The binding site on small ribosomal subunit protein uS17 from Phytoplasma australiense posed a mixed chemical problem. Built mostly of β-strands, it offered backbone groups in need of hydrogen-bond partners, along with hydrophobic side chains scattered among lysines and arginines. A nanobody had to cover the greasy parts without leaving the polar ones buried and unsatisfied.

Target sequence: MKRNSRKTFVGKVVSDKMQKTITVVVDIYKKDPLYGKRVRQSKKFHVHDEEQVAKIGNLVNFMETRPLSKTKKFRLLKVLSHGKESEVRHSGETK

Starting nanobody: QVQLQESGGGLVQAGGSLRLSCAVSGSLSSNYFMGWYRQAPGKQREFVASITSNGDTDYRDSVKGRFTISRDNAKNTVYLQMNSLKPEDTAVYYCNAFVIDGYYYGYSEDYWGQGTQVTVSS

This is the structural model for those sequences.
């Protein structure tokens, strides 16, 4: 059993307006026998962000967890990058 | 398996510079994020900088313009050049390699180094 291998997701945060909950879009690839190649689809997830560390535009790593409530089955693991929001601020904004 | 070995930490005065190194033993697949995270006592580990397998970089806002992440493929090493250091940069710095299985979902591997202490005195 691999200790460093886990079933996880990587996606881009598209909403952070709910308290301790982010909405993340993940690209899902499904193999289509008619095409003979993989087809890309996007899916939205509601992800628990207990520490409120993720913001819109961030690329994040998250995983499925046992439900802590009836509405949330996913939790944030870490931020992987700041994404397009950081690039916009990098090019012209003071920080 | 992949192993990460950090080096380059130490004590430096404010305004000074340090260069952290993260040597990678083994091979990473073609889809990975490598990055630096830091943790000060009593605080949560926080993102500092990342570099992807195709060379894209990103930074937390508070270090942008002062820190530079880079990769030397010949040495299989990732660097963090830290300039204009401030006391608030004091932390244990961790190297991370996050490897994905060709897609943004599925099995992934997550590797961490042991950490290297950076202390910035005023």
């Amino acid at each position: 059993m691999k200790r460093n291998s886990r079933k996880t997701f990587v996606g881009k945060v598209v909403s952070d307006k709910m308290q301790k909950t982010i909405t993340v879009v993940v690209d899902i690839y499904k193999k289509d026998p008619l095409y003979g190649k993989r087809v890309r689809q996007s899916k939205k997830f509601h992800v628990h962000d207990e520490e409120q560390v993720a913001k819109i535009g961030n690329l994040v790593n998250f995983m499925e967890t046992r439900p802590l409530s009836k509405t949330k089955k996913f939790r944030l693991l870490k931020v992987l990058s700041h994404g397009k929001e950081s690039e916009v601020r990098h090019s012209g904004e003071t920080k | 398996q992949v192993q990460l070995q950090e080096s380059g930490g130490g004590l430096v005065q404010a305004g000074g510079s340090l260069r952290l190194s993260c040597a990678v033993s083994g091979s990473l697949s073609s889809n990975y994020f490598m990055g630096w995270y830091r943790q000060a006592p009593g605080k949560q580990r926080e993102f500092v900088a990342s570099i992807t397998s195709n060379g894209d970089t990103d930074y937390r806002d508070s270090v942008k313009g002062r820190f530079t992440i880079s990769r030397d493929n010949a040495k299989n090493t990732v660097y963090l050049q830290m300039n204009s250091l401030k006391p608030e940069d004091t932390a244990v710095y961790y190297c991370n390699a996050f490897v994905i299985d060709g897609y943004y979902y599925g099995y992934s591997e997550d590797y961490w180094g042991q950490g290297t202490q950076v202390t910035v005195s005023s």

All structures and binding effects described here were computed, and none was measured. Residues are numbered sequentially along each chain, without an antibody numbering scheme.

In the starting model, the binder's CDR3 ran alongside a target strand, its Tyr104, Gly106, Ser108 and Asp110 pairing backbone to backbone with target Val10, Thr8, Arg6 and Asn4, respectively. Binder Phe33, Tyr37, Phe47, Ser50 and Asp58 met a second stretch of the target, from Lys78 to Gly83.

## Trial 1: Position 33

The substitution p.Phe33Pro was predicted to weaken binding greatly relative to the starting design. In CDR1, the phenylalanine ring had rested on target Leu59 and Leu80, and the variant could not be placed reliably on the target. Proline probably lacked the reach to cover these leucines, and it may also have constrained the loop.

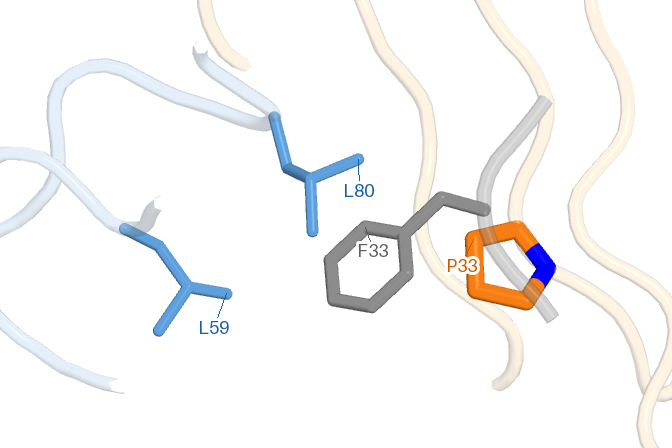
The p.Phe33Pro variant laid onto the earlier design's pose, with the old side chain in gray, the new one in orange and target Leu59 and Leu80 in blue. Throughout, dashed lines are the polar contacts of just the one model drawn; some don't hold up in repeat predictions, and the text doesn't count them.

## Trial 2: Positions 102 and 105

The CDR3 pair p.Gly102Glu/p.Tyr105Leu ranked lower than the start. Binder Gly102 had no consistent partner, whereas Tyr105 had lain against target Phe9 and Ile28 and hydrogen-bonded to the backbone of Tyr29. The variant's binding mode was uncertain, but the old contacts made the loss of the tyrosine the likelier cause.

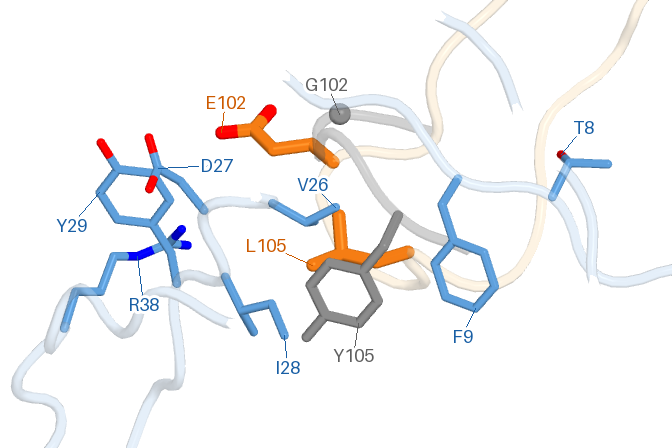
The p.Gly102Glu/p.Tyr105Leu substitutions, with target Phe9, Ile28, Tyr29 and Arg38.

## Trial 3: Position 105

With p.Tyr105Leu alone, predicted binding was again reduced, so this substitution was enough to incur a penalty. No dependable pose emerged. Leucine is hydrophobic but has neither a flat ring nor a hydroxyl, which the surroundings of target Phe9, Ile28 and Tyr29 appeared to favor.

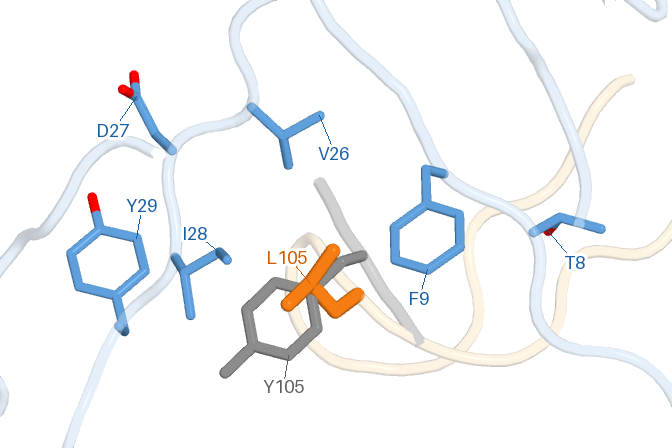
Close-up of p.Tyr105Leu near target Phe9, Ile28 and Tyr29.

## Trial 4: Valine in CDR1

The p.Phe33Val variant was expected to be a much weaker binder than the start. Its placement was unresolved. Valine keeps the hydrophobic character without proline's backbone restriction, which suggested that covering target Leu59 and Leu80 took a larger or aromatic side chain.

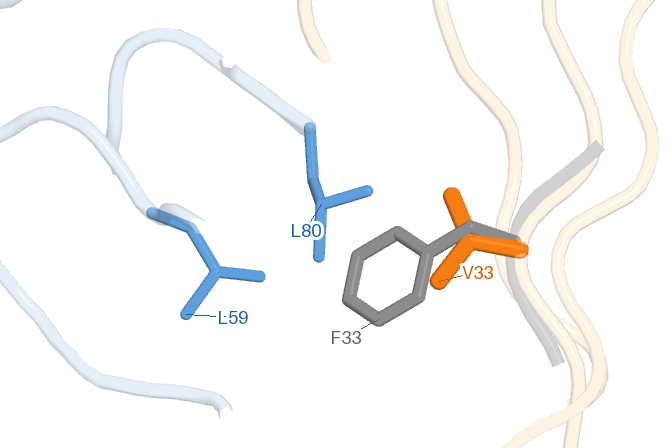
The p.Phe33Val substitution beside target Leu59 and Leu80.

## Trial 5: Changes across CDR2 and CDR3

Combining p.Ser50Ala/p.Tyr59Lys/p.Tyr105Leu/p.Asp110Asn was predicted to diminish binding sharply. Alanine removed the hydroxyl that had bonded to the backbone of target Leu80, and asparagine removed the charge that had paired with target Arg6 and Lys78. Binder Tyr59 had only grazed target His82. With the previously unfavorable Leu105 also present and no trustworthy pose, the loss could not be apportioned.

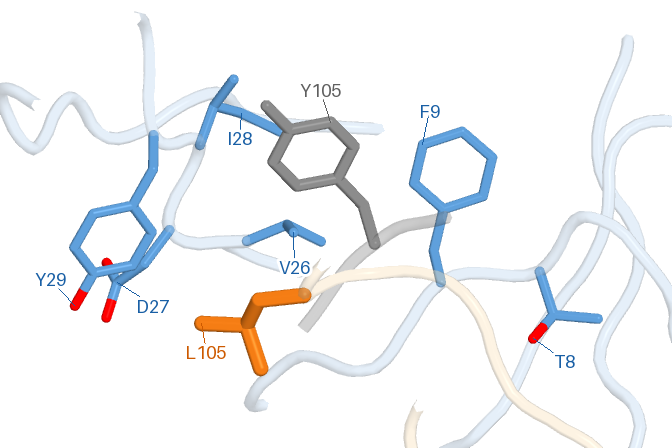
The p.Tyr105Leu substitution of this variant, laid onto the earlier pose near target Phe9, Ile28 and Tyr29.

## Trial 6: Positions 58 and 108

The pair p.Asp58Arg/p.Ser108Gly ranked far lower than the start. Binder Asp58 in CDR2 had hydrogen-bonded to the backbone of target His82 and Gly83, and Ser108 in CDR3 to target Thr8. A long cation is a poor mimic of a short acceptor, and glycine has no hydroxyl, so either could have contributed. The model settled on no clear arrangement.

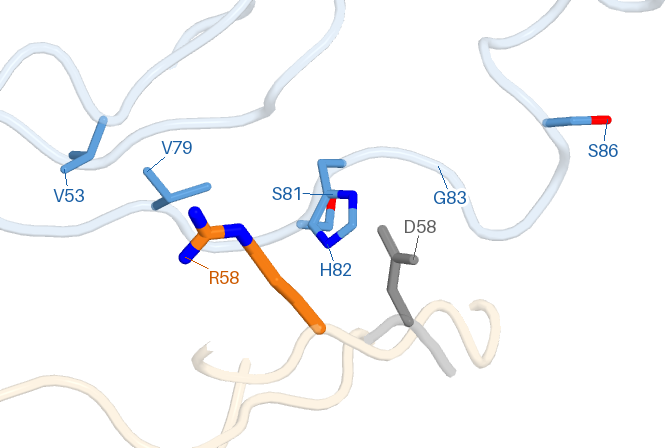
Close-up of p.Asp58Arg with target Ser81, His82 and Gly83.

## Trial 7: Positions 105 and 107

Predicted binding was reduced by p.Tyr105Arg/p.Tyr107Phe. Arginine put a charge where an aromatic ring had met target Phe9 and Ile28. Phenylalanine kept the ring that had lain along target Arg6 and Lys7, shedding only its hydroxyl. The first change was chemically the harsher, but neither was isolated and the pose was doubtful.

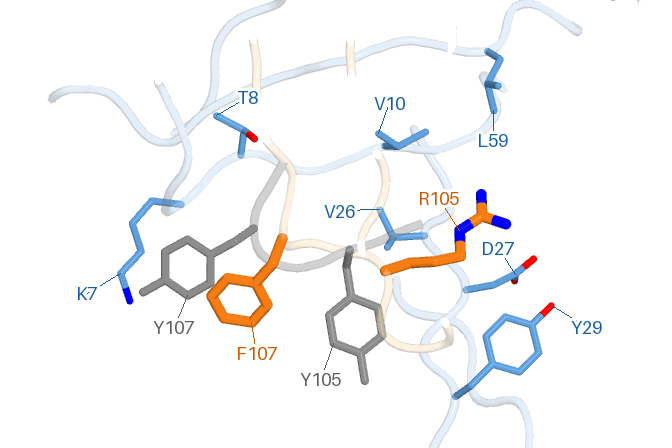
The p.Tyr105Arg/p.Tyr107Phe substitutions, with target Lys7, Thr8, Val10 and Tyr29.

## Trial 8: Position 108

On its own, p.Ser108Gly was predicted to weaken binding severely. The serine had paired with target Arg6 through its backbone and with Thr8 through its hydroxyl. Glycine can still make backbone bonds, so the missing hydroxyl or added flexibility may have unsettled this strand pairing, though there was no reliable structure to check.

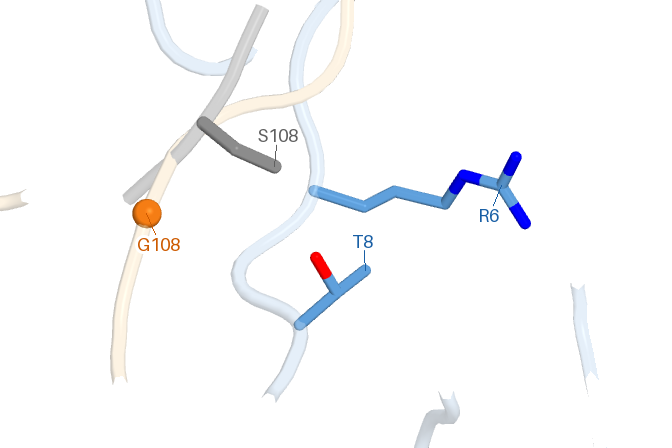
The p.Ser108Gly substitution beside target Arg6 and Thr8.

## Trial 9: Positions 50 and 106

The variant carrying p.Ser50His/p.Gly106Lys ranked far lower than the start. Both original residues were small and bonded to the target backbone, binder Ser50 at Leu80 and Gly106 at Thr8. No convincing pose was found. Crowding at either position was plausible, as was repulsion between the new lysine and target Lys7.

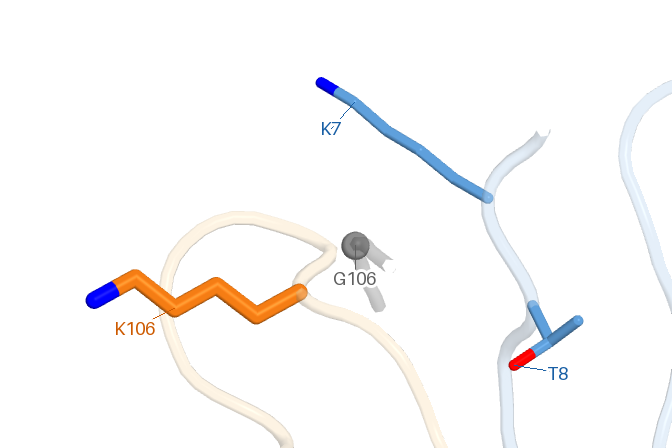
Close-up of p.Gly106Lys with target Lys7 and Thr8.

## Trial 10: Positions 33 and 109

A much weaker binder was expected from p.Phe33Glu/p.Glu109His. Glutamate brought a charge to the position facing target Leu59 and Leu80, while histidine replaced a CDR3 residue that had touched target Asn4 and Ser5. The result fitted a preference for a large hydrophobe at binder position 33, although the second substitution and an uncertain pose left the cause open. The starting nanobody remained the best design so far.

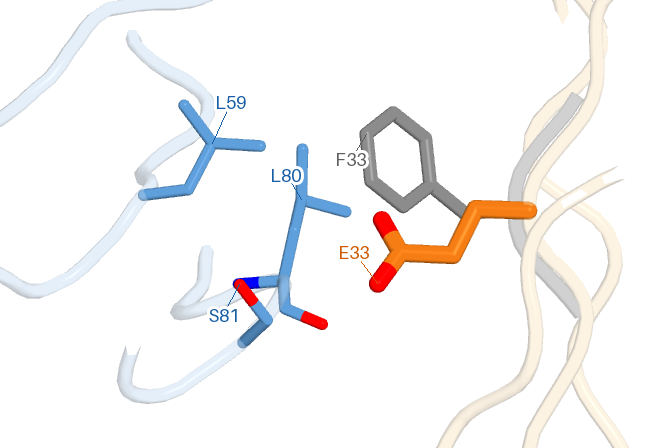
The p.Phe33Glu substitution laid onto the earlier pose, with target Leu59, Leu80 and Ser81.

## Trial 11: Positions 98 and 107

The CDR3 pair p.Phe98Val/p.Tyr107Pro was predicted to strengthen binding and was carried forward. Valine kept the phenylalanine's contacts with target Asn61 and Leu80 but gave up Val10 and Lys78. Proline lay against target Phe9, whereas the tyrosine had met Arg6 and Lys7.

The pose shifted, and the strand pairing slid by two residues. Binder Gly106 took over the backbone bond to target Val10 from Tyr104, while binder Ser108 and Asp110 now paired with target Thr8 and Arg6. Binder Ile100 reached target Val10 and binder Tyr105 reached Leu59, although binder Phe47 lost touch with Ser81. The new register may have matched the hydrophobic surfaces better, but neither substitution could be credited alone.

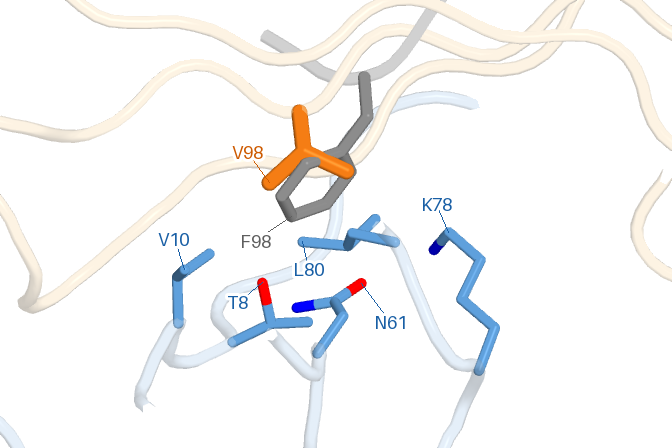
Close-up of p.Phe98Val with target Val10, Asn61, Lys78 and Leu80.

## Trial 12: Position 58

Added to this new background, p.Asp58Leu ranked lower than the best design so far. Aspartate had touched target Ser81 and His82 and hydrogen-bonded to the His82 backbone, while leucine offered only packing against Val79 and His82. The pose moved, bringing binder Pro107 to target Ile28 and binder Ser108 to Asn61. However, binder Tyr37 lost its bond to the target Val79 backbone, and binder Glu109 its salt bridge to Lys7. The polar losses apparently outweighed the gains.

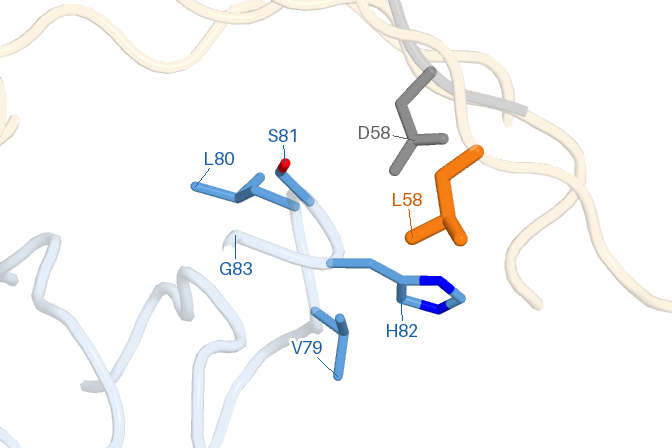
The p.Asp58Leu substitution along target residues Val79 to Gly83.

## Trial 13: Positions 50, 96, 105 and 110

With p.Ser50Thr/p.Asn96Pro/p.Tyr105Trp/p.Asp110Leu, predicted binding was greatly reduced. Leucine could not retain the salt bridge from binder Asp110 to target Lys78, and proline replaced another neighbor of that lysine. Threonine added a branch beside the target Leu80 backbone, and tryptophan enlarged a residue fitted against target Val10, Gly11, Lys12, Val26 and Leu59. Any of these might have mattered, and the complex could not be modelled with confidence.

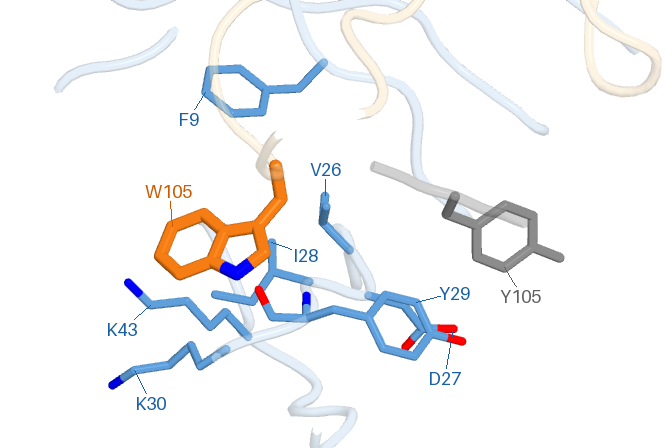
The p.Tyr105Trp substitution laid onto the earlier pose, with target Phe9, Val26, Ile28 and Tyr29.

## Trial 14: Position 108 in the shifted register

This time p.Ser108Gly left predicted binding essentially unchanged, and serine was retained. Glycine preserved the backbone bonds to target Thr8 but lost the side-chain interactions with Thr8 and Phe9, and binder Val98 parted from target Leu80. The contrast with trial 8 suggested that the new register depended less on the serine side chain.

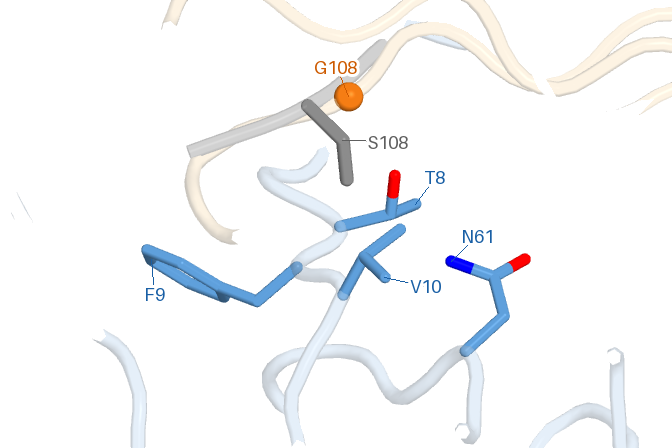
Close-up of p.Ser108Gly with target Thr8, Phe9, Val10 and Asn61.

## Trial 15: Position 105 in the shifted register

Here p.Tyr105Leu was predicted to boost binding, and it joined Val98 and Pro107 in the best design so far. Leucine kept the tyrosine's contacts with target Val10 and Gly11 and added Asp27, while giving up Lys12, Val26 and Leu59. Elsewhere, binder Asp58 and Tyr111 drew away from target Ser81 and Ser5, respectively.

These contacts did not readily explain the gain. The reversal from trial 3 was easier to rationalize, because the tyrosine had already left target Phe9, Ile28 and Tyr29, and replacing it no longer cost a hydrogen bond.

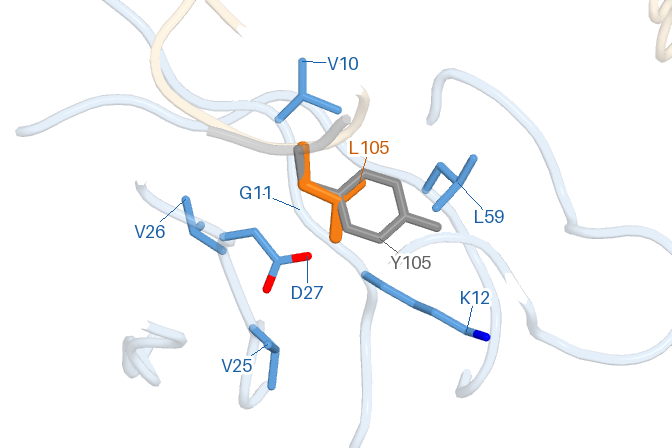
The p.Tyr105Leu substitution among target Val10, Gly11, Lys12, Val26, Asp27 and Leu59.

## Trial 16: Positions 102 and 104

The CDR3 variant p.Gly102Glu/p.Tyr104Trp was expected to be a weaker binder than the best design so far. Glutamate, replacing a glycine with no regular partner, only brushed target Arg38. Tryptophan found no lasting contact where tyrosine had skimmed target Asp27 and Leu59. The loop seemed to have gained charge and bulk with little to engage either.

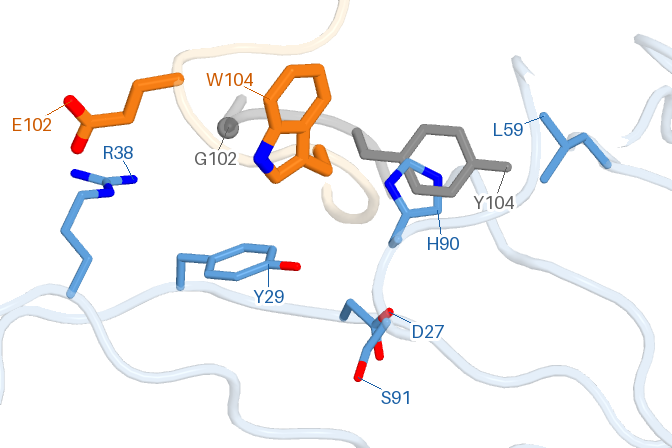
The p.Gly102Glu/p.Tyr104Trp substitutions, with target Asp27, Tyr29, Arg38 and Leu59.

## Trial 17: Positions 56 and 102 to 104

Predicted binding was improved by p.Asp56Ser/p.Gly102Glu/p.Tyr103Gly/p.Tyr104Trp, and all four substitutions were kept. Binder Glu102 now lay against target Tyr29 and formed a salt bridge with Arg38, taking over the partners of Tyr103. The new Gly103 only grazed target Tyr29, Trp104 scarcely met target Val10, and position 56 in CDR2 had no stable contact before or after. Binder Leu105 exchanged target Val10 for Lys12, and binder Tyr111 regained Ser5.

Only Ser56 and Gly103 distinguished this variant from trial 16. Removing the ring at position 103 plausibly gave the glutamate room to reach the arginine, although a contribution from Ser56 could not be excluded.

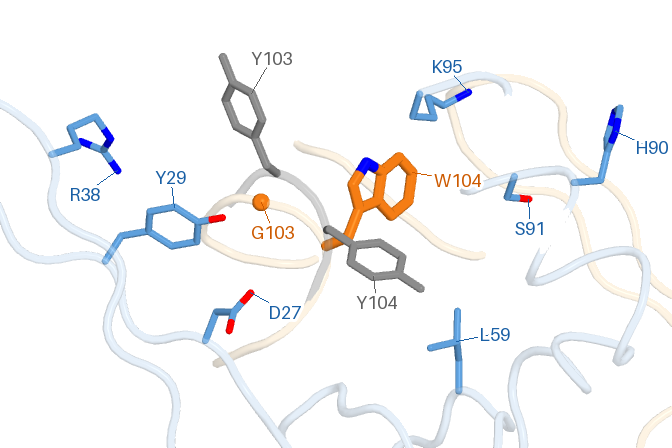
Close-up of p.Tyr103Gly/p.Tyr104Trp with target Asp27, Tyr29, Arg38 and Leu59.

## The final design and the target's preferences

The best design overall came from trial 17 and carried p.Asp56Ser/p.Phe98Val/p.Gly102Glu/p.Tyr103Gly/p.Tyr104Trp/p.Tyr105Leu/p.Tyr107Pro. It ranked far higher than the start, and its interface was predicted with confidence.

Final sequence: QVQLQESGGGLVQAGGSLRLSCAVSGSLSSNYFMGWYRQAPGKQREFVASITSNGSTDYRDSVKGRFTISRDNAKNTVYLQMNSLKPEDTAVYYCNAVVIDEGWLGPSEDYWGQGTQVTVSS

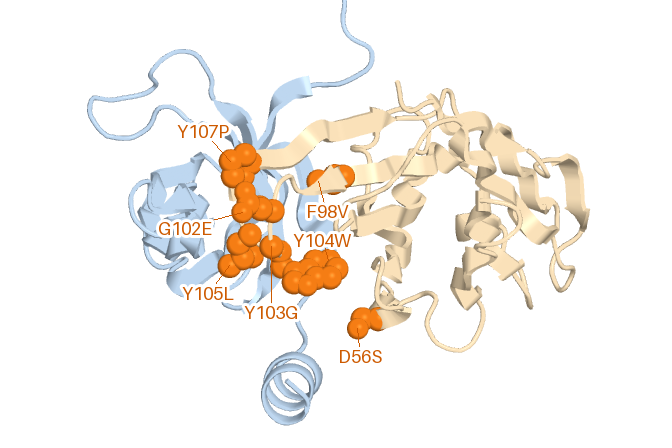
The whole final complex, with the target in pale blue, the binder in pale orange and the side chains that differ from the start as orange spheres.

The predictions favored a CDR3 that paired with the target as an extra strand, with binder Gly106, Ser108 and Asp110 opposite target Val10, Thr8 and Arg6. Compact hydrophobic residues suited this register: Val98 and Pro107, introduced together, against target Leu80 and Phe9, and Leu105 near target Gly11 and Val26. Acidic side chains met the basic surface, with binder Glu109 at target Lys7, Asp110 at Arg6 and Lys78, and Glu102 at Arg38 when accompanied by Gly103 and Ser56.

Outside CDR3, the models favored a large aromatic residue at binder position 33 over target Leu59 and Leu80, and retained hydrogen bonds from binder Tyr37, Ser50 and Asp58 to the backbone of target Val79, Leu80 and His82. They argued against small or charged residues at position 33 and leucine at 58. Replacing Ser50 or Gly106, or neutralizing Asp110, was also disfavored, though only tested in combinations. Preferences at positions 105 and 108 changed with the background, so the predictions supported choosing those side chains for the target residues they faced in the current pose.